Side-chain swaps in a minibinder against an Activator of Hsp90 ATPase homologue 1/2-like protein

The target is the Activator of Hsp90 ATPase homologue 1/2-like C-terminal domain-containing protein.

Target sequence: MNQKTKIKRNLEDKSITVSREFKAPLELVWRAYTEEEFLNQWWGPSPWRVETKSMDFREGGYWHYAMVGPENQRHWARMNYIKINKHKKFDMEDLFCDETGNIDGKLPTSKGEAIFTKTESGTNVDFKLKYPTQEALNQIIEMGFEQGISQCSDQLEVLLSKLVK

Starting binder: MRKKSKAEEAIEEMRRILEEIEKSPEARKRFLRKYGPLGMYGGEDYLRLLQDIKDDPSRSEEEKKELRKRLRRVFRKFIKRYFKLKKEAQ

Here is the predicted structure of the unmutated complex.
């Protein structure tokens, strides 16, 4: 059984961890998660794509973007960057918002982290999201988060394979 | 006012869409383009509908619980069918 993307749920911690190894240098994988030019190419599960409105990757900065569908539907989101340890880890909040960046307080938020580890053959990324309640975690799972992030990870693998050649 | 809630309207519409895709390849193609986790009646819409039910002052807690159960049931069918069709189209 080939399990390229590993997903672990922790119901007591109200978290979900997505782990994936990419055959690419750590610095390139870091750039893929932290630069809009890369994120626009892989962060949206096809046929959806990402269009970045603004990105300021620094502690206290944010990434404001839309998921854009094949009929030009738009769902806005915001990732707020909390702590950044370059080429090792960043902490963030993941939020729904509107086109102007106003946070949708009625929808669940998550706190998360992405951890980058060099391996013998490339780079492992552990992407963890923690929710305020078990109900919120269950809702995110019901929305198909696991399938979506697995598809996005496959898209990133393809993107990275082109860049390293 | 004689209103169905947004959630009741969504449940009825999603049921109609699920019936339609069983009958027509064209309907299945439209389904993949318009719906799914990020599309219409996808995750964001589902979360907003759940919140609308929670905030509805005209319903008892028992009515809210039943409506959430109905919504969750049809939404799960919607998402499951989406991924099945998407995999078959690959």
């Amino acid at each position: 059984m080939n399990q390229k993307t590993k997903i672990k749920r922790n119901l007591e911690d109200k978290s979900i961890t997505v782990s994936r190894e990419f055959k690419a240098p750590l610095e390139l994988v870091w750039r893929a998660y932290t630069e809009e030019e890369f994120l626009n190419q892989w962060w949206g599960p096809s046929p959806w794509r990402v269009e970045t409105k603004s990105m300021d990757f620094r502690e206290g900065g944010y990434w404001h973007y839309a998921m854009v569908g094949p009929e030009n539907q738009r769902h806005w989101a915001r990732m707020n960057y909390i702590k950044i340890n370059k080429h090792k880890k960043f902490d963030m909040e993941d939020l729904f918002c509107d086109e102007t960046g106003n946070i949708d307080g009625k929808l669940p938020t998550s706190k998360g982290e992405a951890i980058f580890t060099k391996t013998e053959s490339g780079t492992n990324v552990d992407f963890k999201l923690k929710y305020p309640t078990q109900e919120a975690l269950n809702q995110i799972i019901e929305m198909g988060f696991e399938q979506g992030i697995s598809q996005c990870s496959d898209q990133l693998e393809v993107l990275l394979s082109k860049l390293v050649k | 006012m004689r209103k169905k809630s947004k959630a009741e309207e969504a449940i009825e519409e999603m049921r109609r869409i699920l019936e339609e895709i069983e009958k027509s390849p064209e309907a299945r193609k439209r389904f993949l383009r318009k719906y799914g986790p990020l599309g219409m009646y996808g995750g964001e819409d589902y979360l907003r509908l759940l919140q609308d039910i929670k905030d509805d002052p005209s319903r008892s807690e028992e009515e809210k619980k039943e409506l959430r159960k109905r919504l969750r049931r049809v939404f799960r069918k919607f998402i499951k069918r989406y991924f099945k069709l998407k995999k078959e189209a690959q």

All structures and changes in binding here come from prediction, not experiment.

The first round tried Y46W, in binder helix 3, and predicted affinity decreased. The tyrosine had hydrogen-bonded to target E142, whereas tryptophan simply lay against E142 and M143. The larger ring may have been a poor trade for that bond, so the starting design remained the current lead.

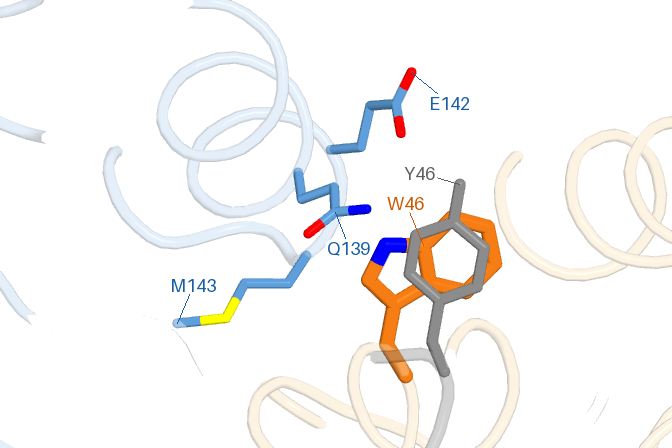
Y46W beside target Q139, E142 and M143, with the old side chain gray, the new one orange and target residues blue. In every panel, a dashed line is a polar contact in that particular model; some don't hold up in repeat predictions, and the text doesn't count them.

K34R/Y41K was predicted to bind better and became the current lead. In helix 2, K34 had only grazed target E71 and Q73, while arginine formed a salt bridge with E71 and a backbone hydrogen bond to Q73. In helix 3, Y41 had lacked a steady contact, but lysine lay along target M67, A77 and F96 and paired with D94. Its greasy stem and charged tip seem suited to that mixed patch, though the pose shifted and neither swap was tested alone.

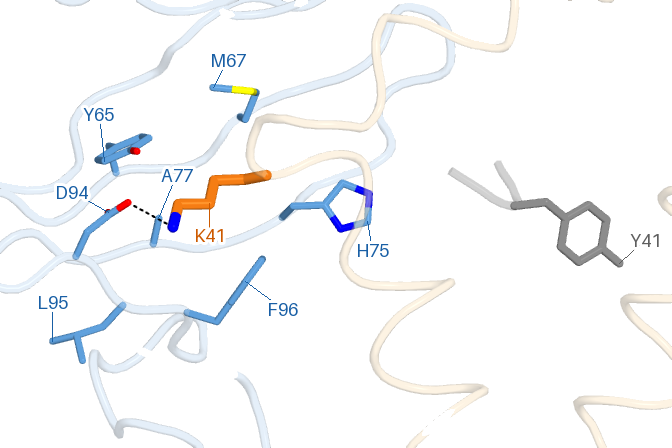
Y41K near target M67, A77, D94 and F96, with the old binder laid onto the new pose.

With R34S/G39L/K41E/Q51R, predicted affinity fell sharply, and no reliable pose emerged. The swaps removed the positive partners of target E71 and D94, and put a side chain on a loop glycine whose backbone had bonded to target M143. They also placed arginine where Q51 had touched target K106. Charge repulsion or crowding could each have contributed.

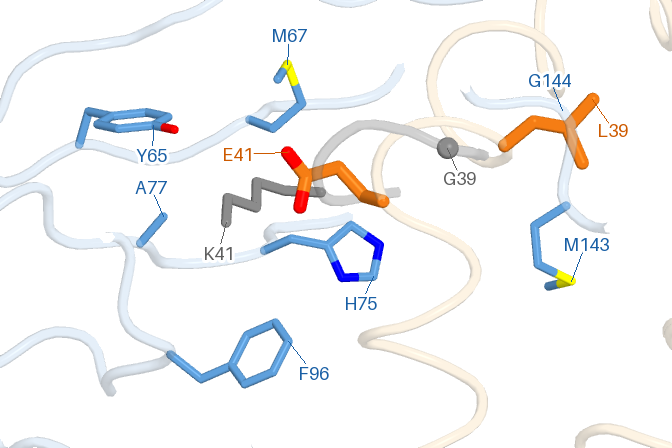
K41E and G39L near target M67, F96, M143 and G144.

I79K, in helix 4, was predicted to weaken binding greatly. Isoleucine had just brushed target E142 and M143, and lysine hydrogen-bonded to the backbone of I141 and E142. Elsewhere, binder E44 lost its bond to target H75, and binder R76 its salt bridge to E142. Those losses may have mattered, but the contacts do not clearly explain so large a drop.

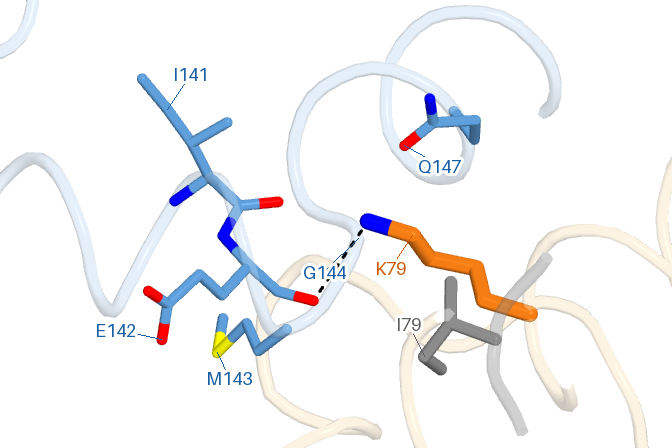
I79K beside target I141, E142 and M143.

D45I, in helix 3, was also predicted to bind much worse. Aspartate had hardly touched target H75, and isoleucine made only faint contact with H75 and F96. The pose moved, breaking the bonds from binder E44 and Y46 to target H75 and E142 and bringing E44 near the like-charged target D94. The damage probably came through that rearrangement.

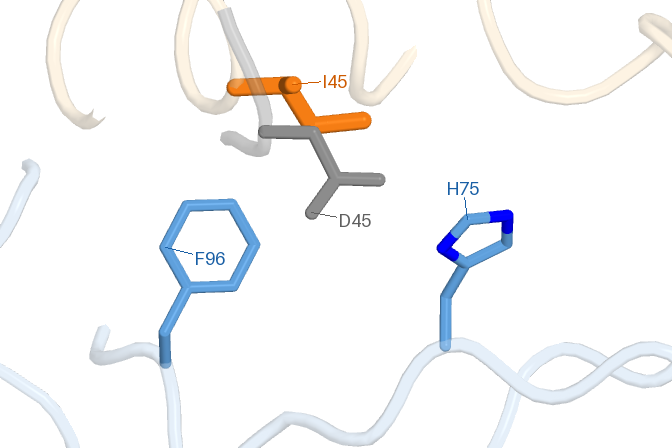
D45I near target H75 and F96, with the old binder laid onto the new pose.

Predicted affinity decreased with L47V. This helix 3 leucine had nestled among target F96, P108, Q139 and M143, whereas valine reached only L107 and Q139. The shorter side chain probably underfilled a largely hydrophobic patch.

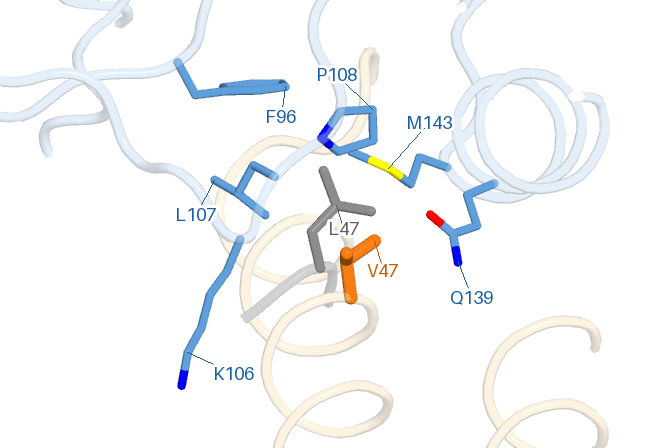
L47V among target F96, L107, P108, Q139 and M143.

P37G, in helix 2, was predicted to strengthen binding and was carried forward. Proline had rested against target P45 and G148, while glycine only skimmed P45 and W48. Binder K41 gained contact with target Y65, so removing a rigid ring may have let the neighboring residues settle more favorably.

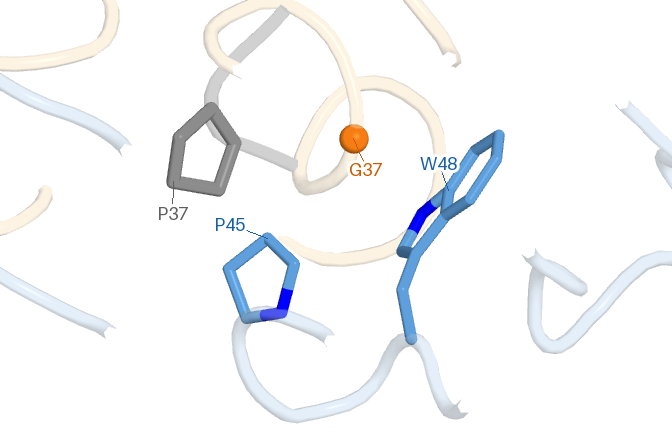
P37G near target P45 and W48, with the old binder laid onto the new pose.

The next round, G39L/E44L/D45V/R48A, brought a large decrease in predicted affinity and gave no trustworthy pose. Binder E44 had hydrogen-bonded to target H75, and R48 had paired with target D104 while lying against L107. Nonpolar replacements could not supply those bonds. G39L again added bulk near target M143 and G144, and D45V put a branched residue beside H75, so no single cause stood out.

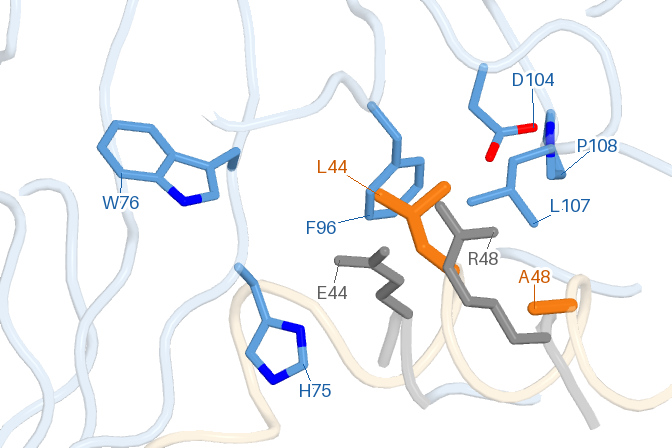
E44L and R48A near target H75, F96, D104 and L107, with the variant laid onto the earlier pose.

R33W/G42S/R72D/F75I was predicted to bind far worse. Binder R33 had made a backbone hydrogen bond with target W48, which tryptophan lost while touching P70 and E71. S42 gained a bond to the backbone of target M143, and I75 touched M143 as phenylalanine had. D72 gave up the arginine's salt bridge to target E142, a plausible cost along this acidic edge, though it was not isolated.

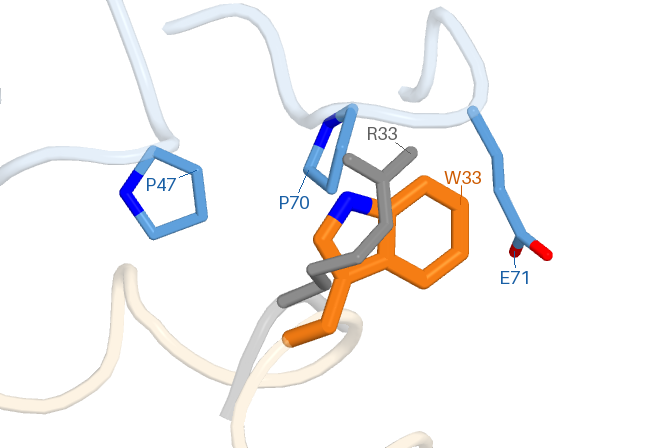
R33W beside target P47, P70 and E71.

For D45P/Y46F/I79K/Y82L, predicted affinity increased, making this the current lead. The new proline sat against target H75, which aspartate had only grazed. F46 gave up the hydrogen bond to target E142 but stayed against E142 and M143, so that bond was evidently dispensable here, and its loss alone may not explain Y46W. K79 again bonded to the backbone of target I141 and E142, and neither residue at binder position 82 made steady contact. I79K had been strongly unfavorable alone in an earlier lead, so either its effect depended on its surroundings or the other swaps outweighed it.

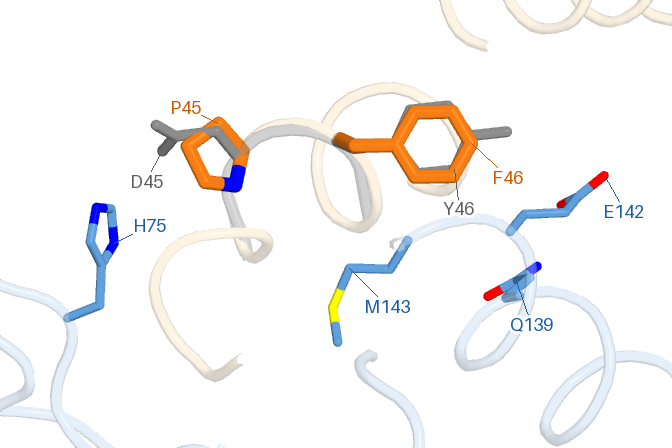
Y46F and D45P near target H75, E142 and M143.

R34D/M40F was predicted to weaken binding. Aspartate turned the salt bridge with target E71 into an encounter between like charges. In the binder's loop, M40 had filled a hydrophobic pocket lined by target W43, P45, M67, F145, G148, I149 and C152, and phenylalanine reached all but G148. The charge reversal looks the likelier culprit, but the stiffer ring may also have cost something.

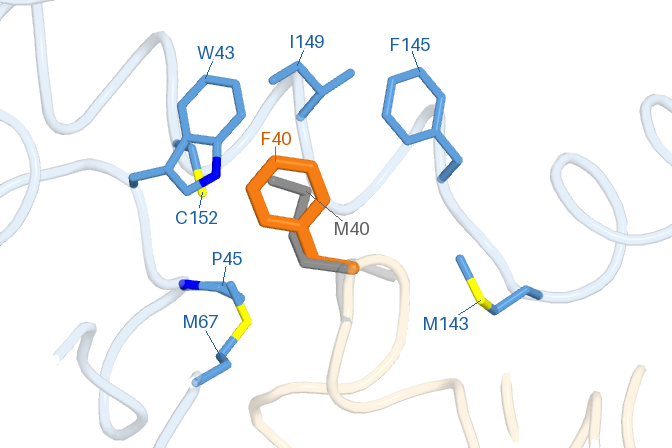
M40F among target W43, P45, M67, F145, I149 and C152.

G37P restored the original proline, and predicted affinity went down. Proline pressed on target P45 and W48 more than glycine had, but binder R34 lost its bond to target Q73 and binder K41 lost Y65. This supported the idea that glycine helps by accommodating its neighbors.

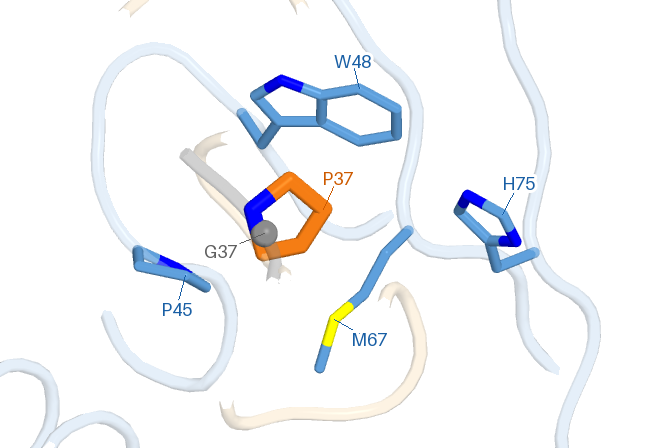
G37P beside target P45 and W48.

Y35F/Q51D left predicted affinity about the same, and the current lead was kept. Either ring at binder position 35 scarcely reached target W48. D51 touched target K106 as glutamine had, without forming a salt bridge, while binder R34 lost its salt bridge to E71. Both positions may be tolerant, or opposing effects may have cancelled.

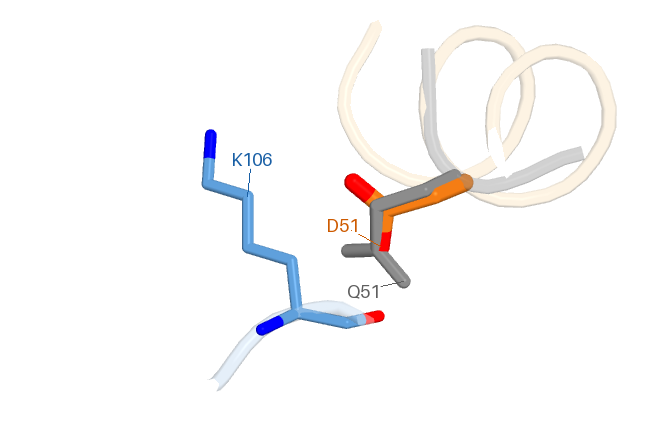
Q51D beside target K106.

R48Y likewise made little difference to predicted binding and was not adopted. Tyrosine replaced the salt bridge to target D104 with a hydrogen bond and kept the contact with L107. A polar tip on a long or broad side chain seemed to be enough here.

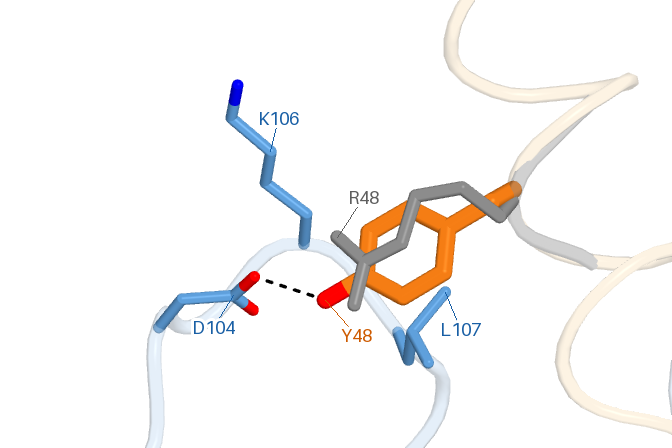
R48Y near target D104 and L107.

G37H/F75M was predicted to bind worse. Histidine reached target W48, M67 and H75, hydrogen-bonding to the last, but binder R34 lost its bond to Q73 and binder M40 lost touch with M67. In helix 4, methionine gave up the phenylalanine's contact with target M143. Either crowding at position 37 or looser packing at 75 could account for the result.

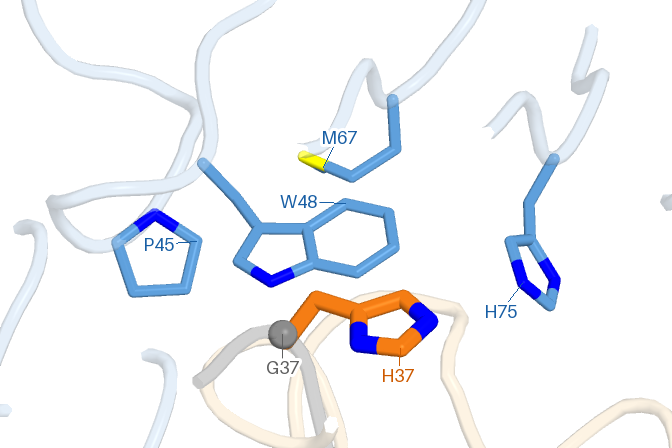
G37H beside target W48, M67 and H75.

With G37M/M40W, predicted affinity decreased steeply. M37 lay against target P45, W48 and M67, where glycine had left room. W40 bonded to the backbone of target W43 but no longer reached G148 or C152, and binder K41 and F46 lost contact with target Y65 and M143, respectively. Enlarging two nearby residues probably overfilled this region.

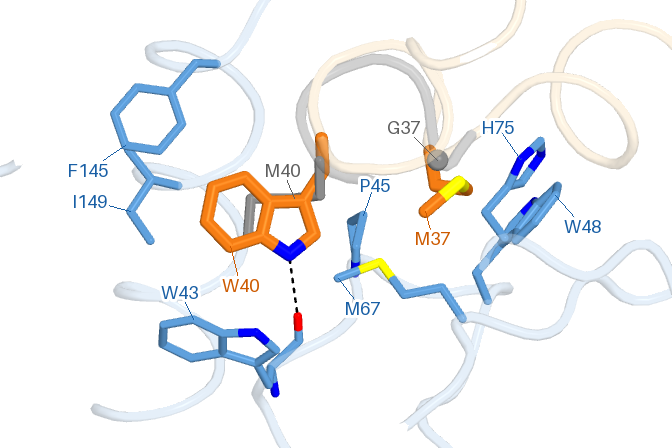
M40W and G37M among target W43, P45, W48, M67, F145 and I149.

The best design overall came from the tenth round. It carried K34R/P37G/Y41K/D45P/Y46F/I79K/Y82L and was predicted to bind far better than the start, with a confidently modelled interface.

Final binder: MRKKSKAEEAIEEMRRILEEIEKSPEARKRFLRRYGGLGMKGGEPFLRLLQDIKDDPSRSEEEKKELRKRLRRVFRKFKKRLFKLKKEAQ

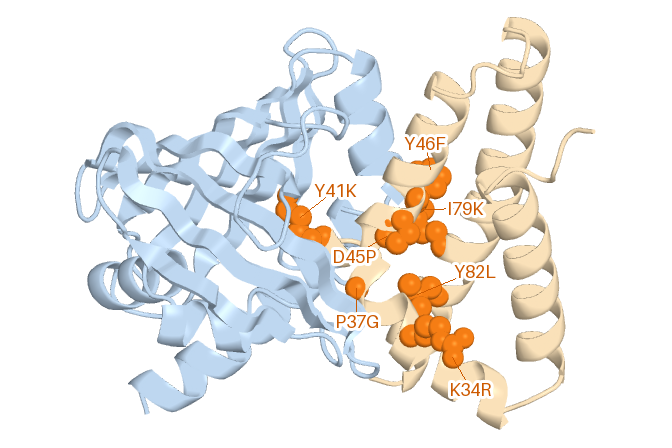
The final complex, with the target pale blue, the binder pale orange and side chains that differ from the start as orange spheres.

The predictions favor a binder that fills this target's hydrophobic patches without crowding them. That meant methionine at binder position 40 in the pocket around target W43 and F145, leucine at 47 against F96 and P108, and phenylalanine at 46 and 75 beside M143. Glycine was preferred at 37, most clearly over proline. Proline at 45 and lysine at 79 were favored only as part of a combination.

Around that core, the predictions favor positive residues facing the target's acids: binder R34 at E71, K41 at D94 and R72 at E142, although each was changed only alongside other swaps. Binder E44 supplied a hydrogen bond to target H75, and either arginine or tyrosine at 48 served D104. They argue against valine at binder position 47, tryptophan at 46 and isoleucine at 45 and, more tentatively, against bulk at 37, 39 or 40 and acids at 34, 41 or 72.